# Design review: an antibody Fv against a bacterial plasmid maintenance system killer protein

Target, plasmid maintenance system killer protein: MIKDFKDKGLSELFETGKTSKIDQKMHQRIKVRLDRLEQAASPSDMRLPGFNFHPLSGFNPTRYTVHVNGPWCITFEFLNGDAYNVDFEQYH

Starting Fv, numbered sequentially along each chain: VH: QVQLVQSGAEVKKPGASVKVSCKASGYTITDHDMNWVRQATGQGLEWMGWMGRGSDDTGYAQKFQGRVTMTRNTSISTAYMELSSLRSEDTAVYYCARLEEDEGPILDDYLDVWGQGTTVTVSS VL: QSVLTQPPSVSAAPGQKVTISCSGSSSKIARLYIYWYQQLPGTAPKLLIYSNSNRPSGIPDRFSGSKSGTSATLGITGLQTGDEADYYCGTFDYSLGAVVVFGGGTKLTVL

Co-folded model of the target and the binder:
Amino acid sequence: MIKDFKDKGLSELFETGKTSKIDQKMHQRIKVRLDRLEQAASPSDMRLPGFNFHPLSGFNPTRYTVHVNGPWCITFEFLNGDAYNVDFEQYH
Amino acid sequence: QVQLVQSGAEVKKPGASVKVSCKASGYTITDHDMNWVRQATGQGLEWMGWMGRGSDDTGYAQKFQGRVTMTRNTSISTAYMELSSLRSEDTAVYYCARLEEDEGPILDDYLDVWGQGTTVTVSS
Amino acid sequence: QSVLTQPPSVSAAPGQKVTISCSGSSSKIARLYIYWYQQLPGTAPKLLIYSNSNRPSGIPDRFSGSKSGTSATLGITGLQTGDEADYYCGTFDYSLGAVVVFGGGTKLTVL
Repeated sequence: MIKDFKDKGLSELFETGKTSKIDQKMHQRIKVRLDRLEQAASPSDMRLPGFNFHPLSGFNPTRYTVHVNGPWCITFEFLNGDAYNVDFEQYH
Repeated sequence: QVQLVQSGAEVKKPGASVKVSCKASGYTITDHDMNWVRQATGQGLEWMGWMGRGSDDTGYAQKFQGRVTMTRNTSISTAYMELSSLRSEDTAVYYCARLEEDEGPILDDYLDVWGQGTTVTVSS
Repeated sequence: QSVLTQPPSVSAAPGQKVTISCSGSSSKIARLYIYWYQQLPGTAPKLLIYSNSNRPSGIPDRFSGSKSGTSATLGITGLQTGDEADYYCGTFDYSLGAVVVFGGGTKLTVL
């Protein structure tokens, strides 16, 4: 389960289905990824076509990323079946 | 132009393995996920699995788990699908298909370029 | 089950209009982007429609897609004999183990 968000746009989108903080063209792709993350039992459940799931180097605890669009990614930590500090960031 | 060119037709006996190749040109193979789809004669399309861009991540449909292996050789821009323990019901045309991400007003993923298909016939 | 259901066949005369439906559970269809592929005899599938209603470059505007509630629809106007093919809807469904899902296909006959 997702336990908390660092990004307010993500939390609004997940909880209400709407946000003005994120470009509307990305909303459907983000909802799909957050819905999957809500259901995930382990980080590897996010290894799906188009997600480009992988761990990020240099973080303790480990942070993971899934692709949304261009440089935009959803990042998160995962522990004991739960996702933490879910954020919306630019990576290359 | 972006193209996927597959290896030629194969005839196999039950219990054998087949390895189908898919050579990409016109793009960098590690920039896109690769999917594999098959179609038995007179039947519909059936997704088999995928291989991730930039990494060797794979995922297989449950029906093929344990019998299918997807690999690639990036130095020759070629993806592979190997199916083992062949049965008569594995007789089909096998396609590779590239995942593309739309950059337009609606962000979406779709299979935009398909190989020409490889016929695999399994007969005793 | 995430099966996308299509009629097995449809037919119409040259110059007429035909529609092909693609249906599934209402919760899945409402949340998923639907794609349409044309497969001419002996060839690989070709993308006609993505994201429910968008045409790739080179696809004529007599091909159209829409989605409403529990179903998606491919519309073909000005039918030509060259449109005789199998048509498949498809989607990416990340909620289950199988990720890419296709409908059973619809054979279009132009009479």

All structures and binding effects described here were computed, not measured.

## Contacts along the target's R47 to F53 loop

As long as heavy D33->T and light Y94->I were included, the binder was predicted to underperform the starting design. Heavy D33 had hydrogen-bonded to the backbone of target G50. Light Y94 had rested against target V32, L48, P49 and F51, with hydrogen bonds to the P49 backbone and, through its own backbone, to target R36. The candidate could not be placed reliably on the target, so its new contacts were unknown and neither mutation could be singled out.

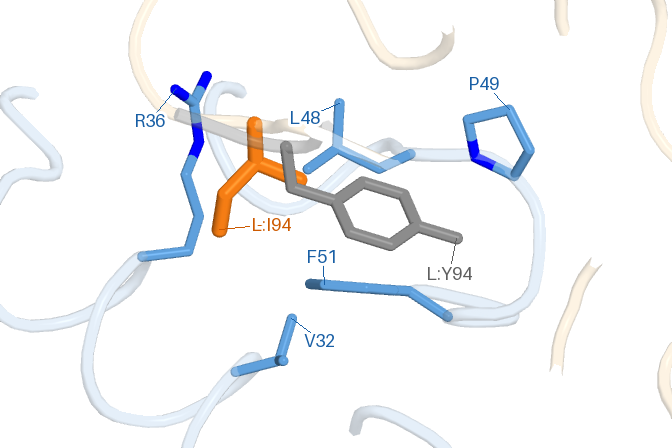
Light Y94->I near target V32, L48, P49 and F51, with the old side chain in gray, the new one in orange and target residues in blue. Dashes in these pictures mark polar contacts in a single prediction; the text goes by what most predictions agree on, which may be fewer bonds.

The next candidate carried heavy D57->I; modelled binding held steady. Isoleucine at this CDR-H2 position still lay against target R47 but gave up the salt bridge, suggesting that the charge pair contributed little net benefit. The starting design remained the current lead.

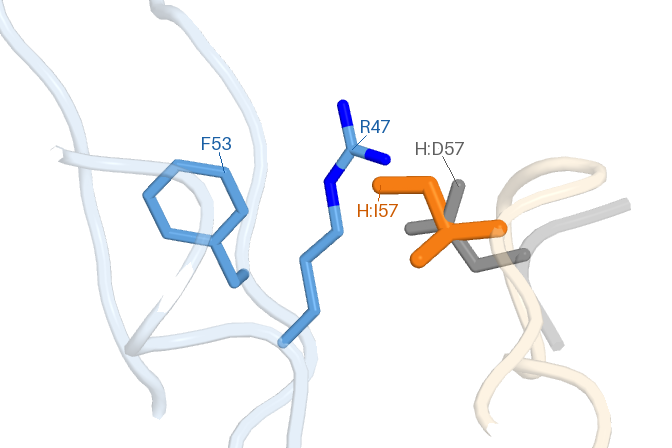
Heavy D57->I beside target R47 and F53.

Introducing heavy D33->I, D57->G and E103->V with light R31->K greatly decreased predicted affinity. In the lead, heavy D33 bonded to the target G50 backbone, heavy D57 paired with target R47, heavy E103 grazed target N69, and light R31 engaged target Q28 and D35. No dependable complex emerged. Removing several acidic side chains at once may have cost too much polar contact, but their separate effects were unresolved.

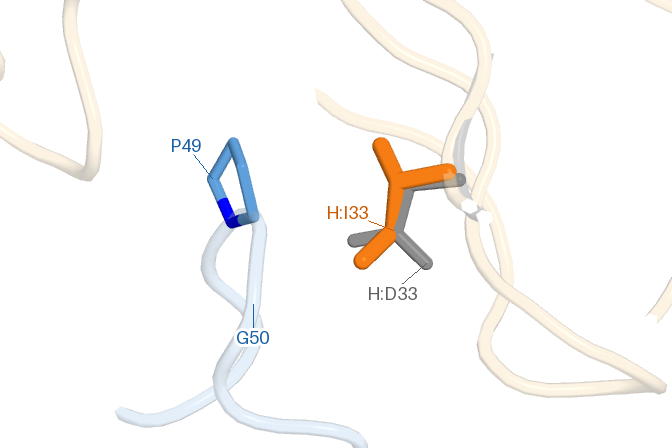
Heavy D33->I, superimposed on the earlier design's pose, with target P49 and G50.

## CDR-H3 and the light chain at the target's helical face

As a variant of the current lead, heavy L107->V was a stronger predicted binder. Leucine had contacted target K25, M26, R29 and N69. Valine let go of M26, kept the others and formed a backbone-to-backbone hydrogen bond with target K25, while the light S95 backbone gained a bond to target R36. The shorter, branched side chain may have let CDR-H3 settle closer to the helix. This candidate became the current lead.

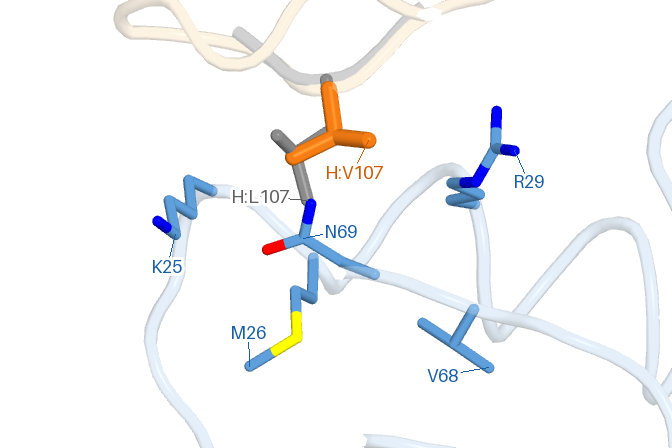
Heavy L107->V among target K25, M26, R29 and N69.

With light R31->T and A98->M included, the binder was expected to underperform the current lead. Light R31 had made a salt bridge with target D35 and a backbone hydrogen bond to target Q28, whereas threonine only brushed Q28. Methionine reached target P49, where alanine had made no consistent contact, and heavy E101 gained packing against target H67. The added packing apparently did not offset the polar losses, although neither mutation was tested alone.

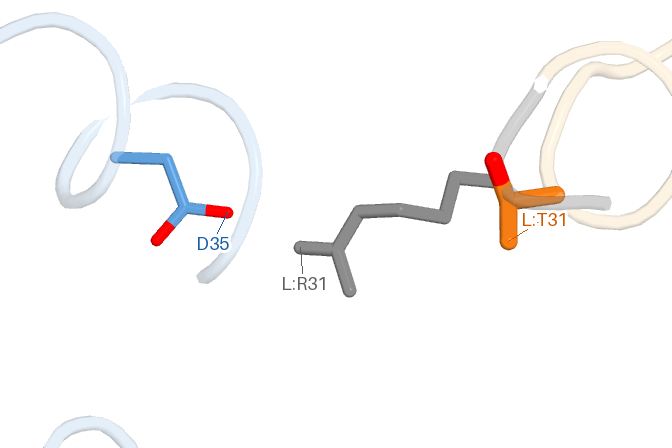
Light R31->T near target D35.

Heavy V107->W and D108->W were tried together; binding dropped, per the model. Heavy W107 still touched target K25, R29 and N69 but lacked the backbone bond to K25. Heavy W108 lay against target Q28 and V32, where aspartate had only skimmed target R29. Hydrogen bonds from heavy E101 to target N69 and from light S95 to target R36 also disappeared, suggesting that the bulky rings disturbed the seating of the loops.

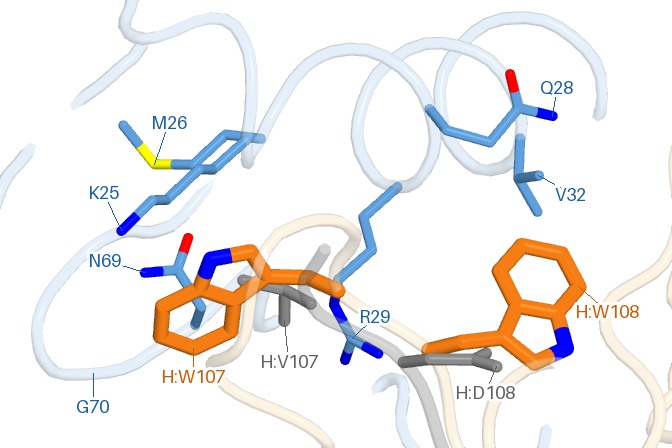
Heavy V107->W and D108->W with target K25, Q28, R29, V32 and N69.

Introducing heavy V107->G and light Y94->L sharply decreased computed affinity. Valine had fitted against target K25, R29 and N69, and tyrosine had covered target V32, L48 and F51 while bonding to the target P49 backbone. The new arrangement was too uncertain to read. Glycine removes a side chain and leucine lacks both ring and hydroxyl, so separate anchors may have weakened together.

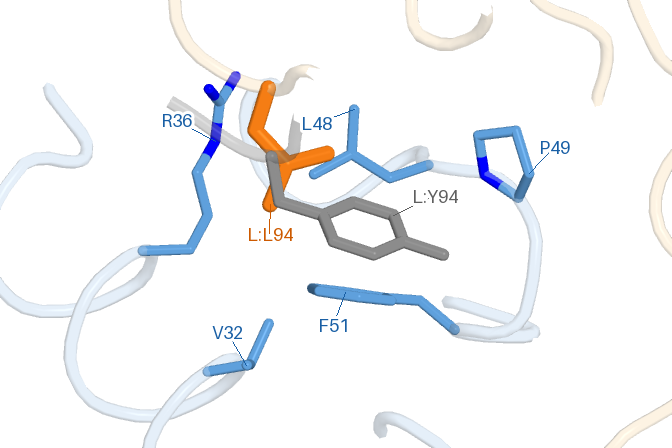
Light Y94->L near target V32, L48, P49 and F51.

The variant with heavy E103->R and light R31->K was predicted to be about as effective as the current lead. Heavy position 103 stayed at the fringe of target N69, which may explain why reversing its charge was tolerated. Light K31 kept the backbone bond to target Q28 but lost the salt bridge with target D35, and the light S95 bond to target R36 also went. Neither lost interaction appeared essential, and the lead was unchanged.

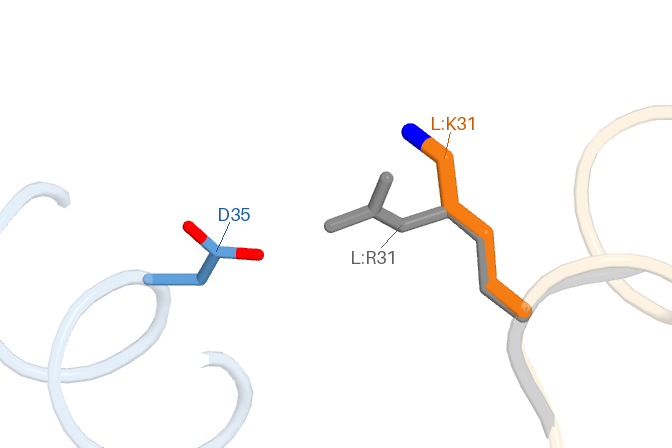
Light R31->K near target D35.

## CDR-L3 beside target R36

With light S95->G in place, the binder was predicted to track the current lead closely. Serine had bonded to target R36 through its backbone, while glycine made only glancing contact with target R36 and Q39. That bond again looked dispensable, and the mutation was not kept.

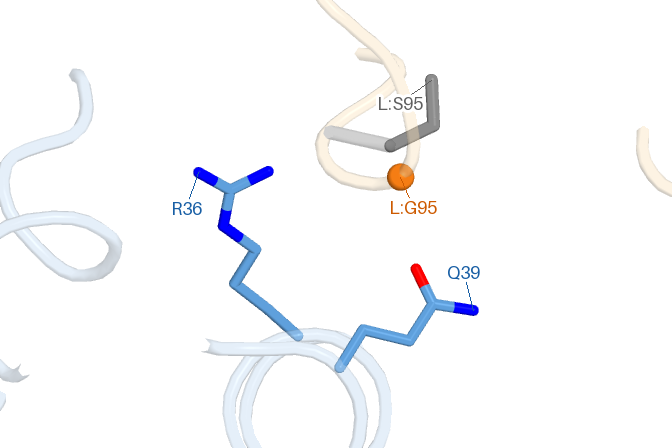
Light S95->G beside target R36 and Q39.

Light L96->H was tried next; modelled binding stayed about level. Leucine had scarcely reached target R36 and Q39, histidine made no lasting contact, and the neighbouring light S95 lost its bond to R36. The leucine side chain seemed to contribute little, and the lead stood.

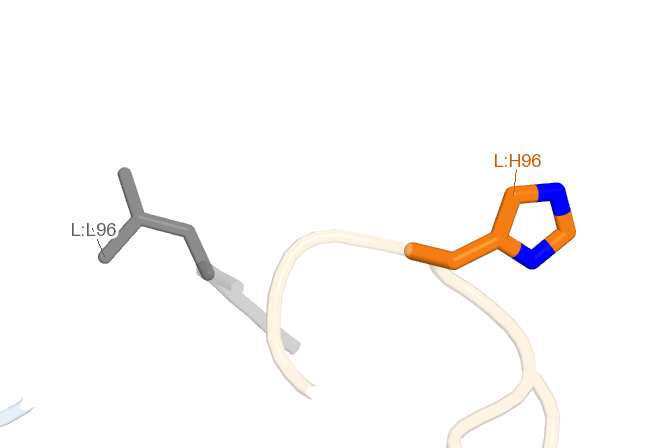
Light L96->H, with the old binder superimposed on the new pose and no target residue near enough to draw.

## Around target R29 and P49

Introducing heavy D57->T, E101->D and D109->K with light Y33->P greatly reduced predicted affinity. Heavy E101 and D109 had formed salt bridges with target R29, and E101 had also hydrogen-bonded to target H67 and N69. Heavy D57 had paired with target R47, and light Y33 had leaned on target Q28. No trustworthy pose was obtained. Shortening one acid and reversing the other's charge plausibly spoiled the site for R29, though proline could also have distorted CDR-L1.

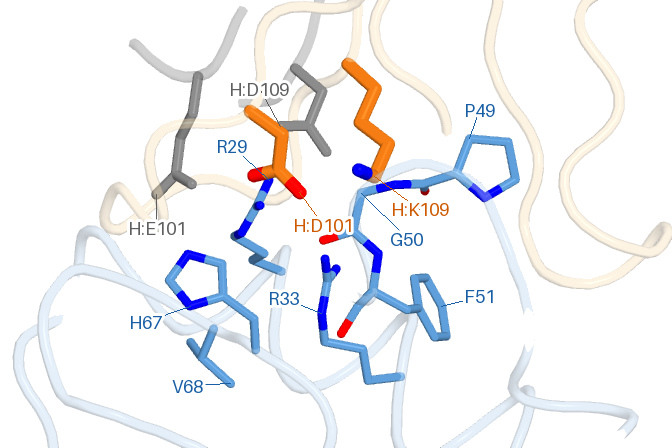
Heavy E101->D and D109->K, overlaid on the earlier design's pose, near target R29, R33 and H67.

As a variant of the current lead, heavy V107->T and D109->Q with light Y33->W and L96->W was a far weaker modelled binder. Heavy T107 bonded to the target K25 backbone but no longer packed against that residue. Heavy Q109 replaced the salt bridge to target R29 with a hydrogen bond. Light W33 kept the contact with target Q28, and light W96 reached target R36 and D45. Heavy E101 lost its R29 packing and its bond to target N69 while gaining packing on target H67, and light S95 lost its R36 bond. A weakened network around R29 was a plausible cause, though not an isolated one.

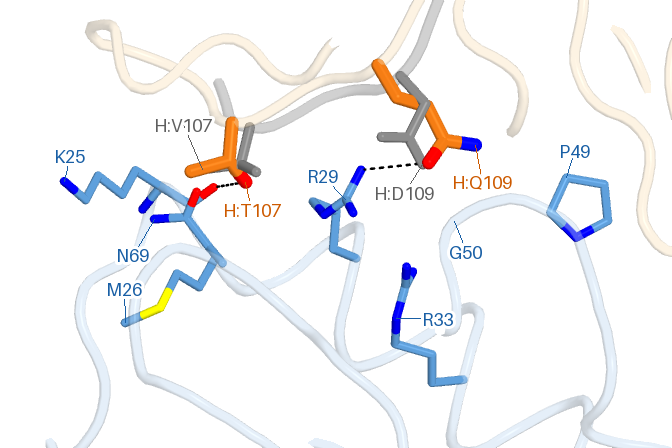
Heavy V107->T and D109->Q with target K25, R29 and N69.

As long as it carried heavy R53->W and D109->L with light Y33->F and Y94->M, the binder was expected to fall far short of the current lead. The original residues had met target N52, R29, Q28 and the V32, L48 and F51 patch, respectively. Their replacements could not be located with confidence. Leucine cannot form the R29 salt bridge and methionine lacks tyrosine's ring and hydroxyl, but any of these mutations could have contributed.

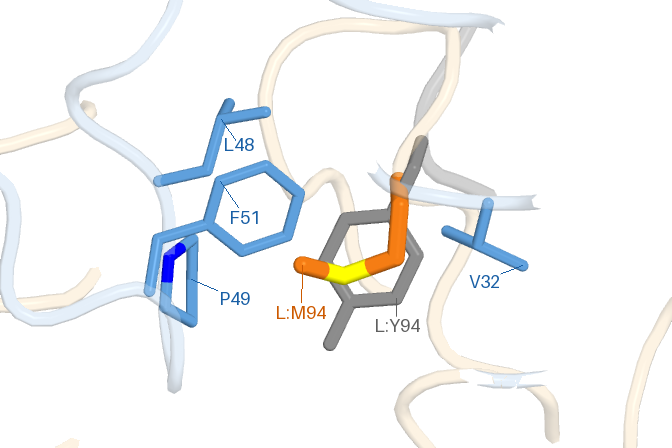
Light Y94->M, overlaid on the earlier design's pose, with target V32, L48, P49 and F51.

Heavy D57->E was tried with light Y94->L, L96->S and V100->G; computed binding fell. Heavy E57 preserved the packing and salt bridge with target R47. Light S96 remained marginal at target R36, light position 100 had no stable contact before or after, and light S95 lost its R36 bond. The clearest change was at light L94, which retained target L48 and F51 but lost target V32 and the bond to the P49 backbone. Hydrophobicity alone seemed a poor substitute for tyrosine.

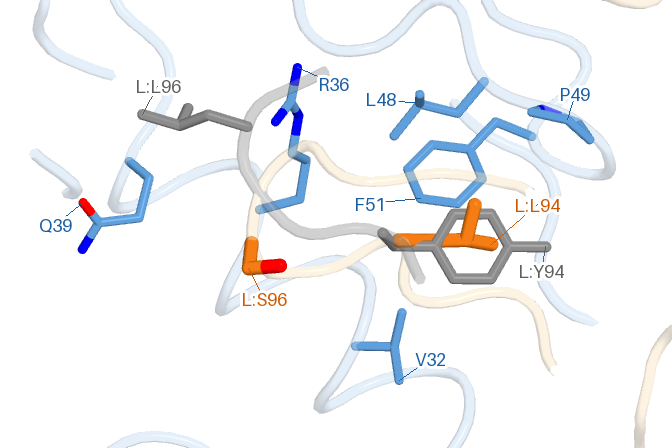
Light Y94->L and L96->S with target V32, R36, L48, P49 and F51.

Introducing light F92->N alone caused a large decrease in predicted affinity. This CDR-L3 phenylalanine had sat against target P49, and the asparagine candidate yielded no reliable placement. Aromatic rings pack well against proline, which a small polar amide does poorly. The ring may also have supported the shape of CDR-L3, since its modest target contact hardly explained so large an effect.

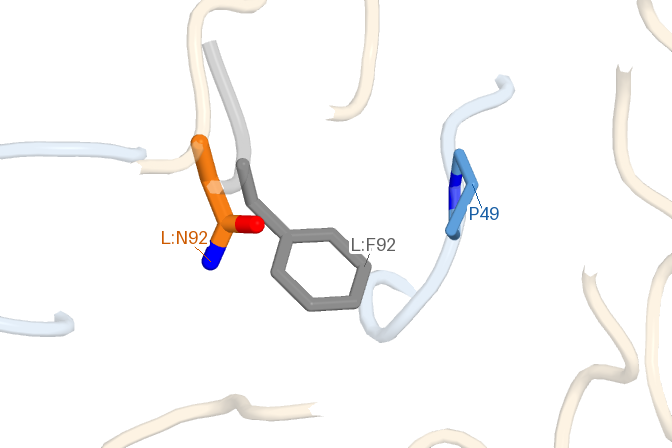
Light F92->N beside target P49.

## CDR-H2 and the CDR3 loops

The variant combining heavy D57->N and light G97->Y was a much stronger predicted binder than the current lead. Asparagine stayed against target R47, exchanged the salt bridge for a hydrogen bond, and added a bond to the backbone of target F53. Unlike aspartate, glutamate or isoleucine, its side chain can donate as well as accept hydrogen bonds, which may suit this exposed loop. Light position 97 had no persistent target contact as glycine or tyrosine, so the contacts pointed toward heavy N57, though no candidate separated the mutations. Heavy E101 gained packing on target H67, while the light R31 salt bridge to target D35 and the light S95 bond to target R36 were lost. Both mutations entered the current lead.

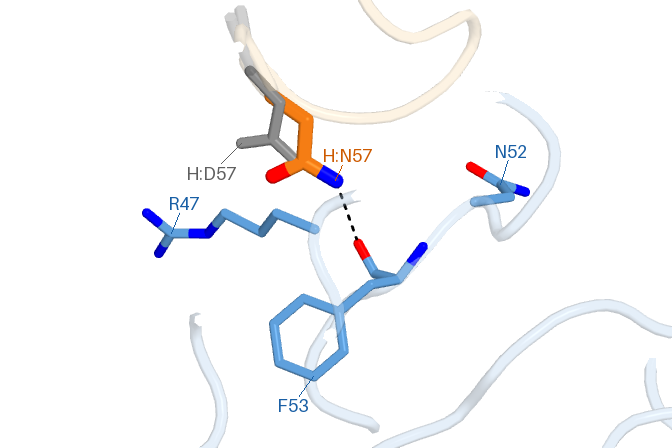
Heavy D57->N with target R47, N52 and F53.

With heavy D108->E and light L96->S, Y97->N and A98->E included, the binder was predicted to outbind that new lead. None of these light positions had been in steady contact with the target. Now the light S96 backbone and light N97 hydrogen-bonded to target R36, while light E98 stayed clear. Heavy E108 grazed target Q28 as well as R29, which aspartate had already brushed. A more polar CDR-L3 may have suited R36, although light L96->S had also appeared in a weaker candidate and could not take the credit alone. The whole set was carried forward.

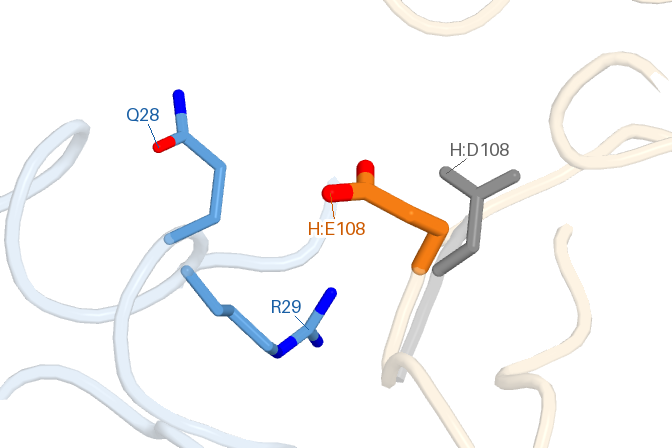
Heavy D108->E near target Q28 and R29.

Heavy L99->M was then tried; binding held steady, per the model. Both residues lay against target P49 and G50, so a flexible hydrophobic side chain of similar size apparently did the same job in CDR-H3. The lead kept leucine.

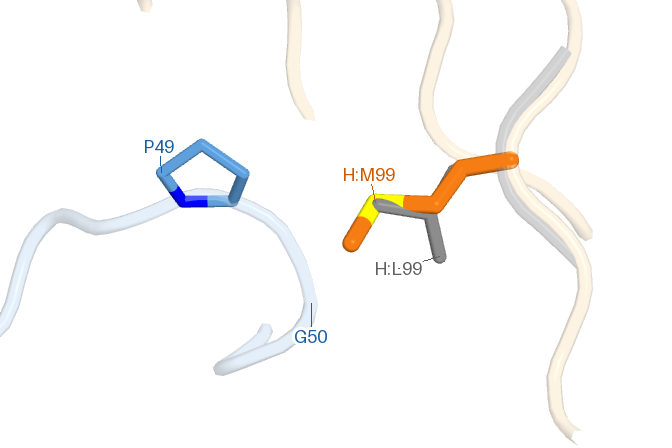
Heavy L99->M against target P49 and G50.

## The whole interface

The best design carried heavy D57->N, L107->V and D108->E with light L96->S, G97->N and A98->E. It was predicted to bind far better than the starting Fv, and its interface was modelled with confidence.

Final Fv: VH: QVQLVQSGAEVKKPGASVKVSCKASGYTITDHDMNWVRQATGQGLEWMGWMGRGSDNTGYAQKFQGRVTMTRNTSISTAYMELSSLRSEDTAVYYCARLEEDEGPIVEDYLDVWGQGTTVTVSS VL: QSVLTQPPSVSAAPGQKVTISCSGSSSKIARLYIYWYQQLPGTAPKLLIYSNSNRPSGIPDRFSGSKSGTSATLGITGLQTGDEADYYCGTFDYSSNEVVVFGGGTKLTVL

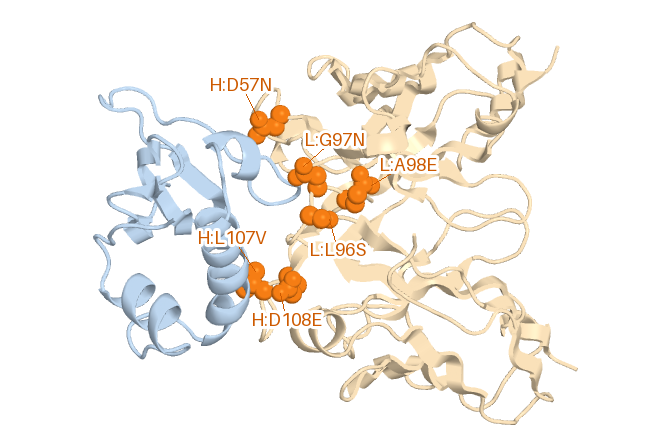
The final complex, with the target in pale blue, the binder in pale orange and side chains that differ from the start as orange spheres.

The predictions favored aromatic and hydrophobic cover around target P49, supplied by light Y94 and V99 and heavy W50 and L99, with methionine tolerated at heavy 99. They also favored keeping light F92. Every candidate that replaced light Y94, or heavy D33 at the target G50 backbone, fared worse, though always alongside other mutations.

At the helical face, they favored acidic heavy E101 and D109 around target R29 and a compact valine at heavy 107 beside target K25. Further gains came with neutral hydrogen-bonding residues: heavy N57 at target R47 and F53, and light S96 and N97 at target R36. The salt bridges to target R47 and D35 appeared optional, and heavy 103 and light 95 tolerated some change. The predictions argued against paired tryptophans at heavy 107 and 108, combinations that removed the charge at heavy 109, and giving up the rings at light 92 or 94.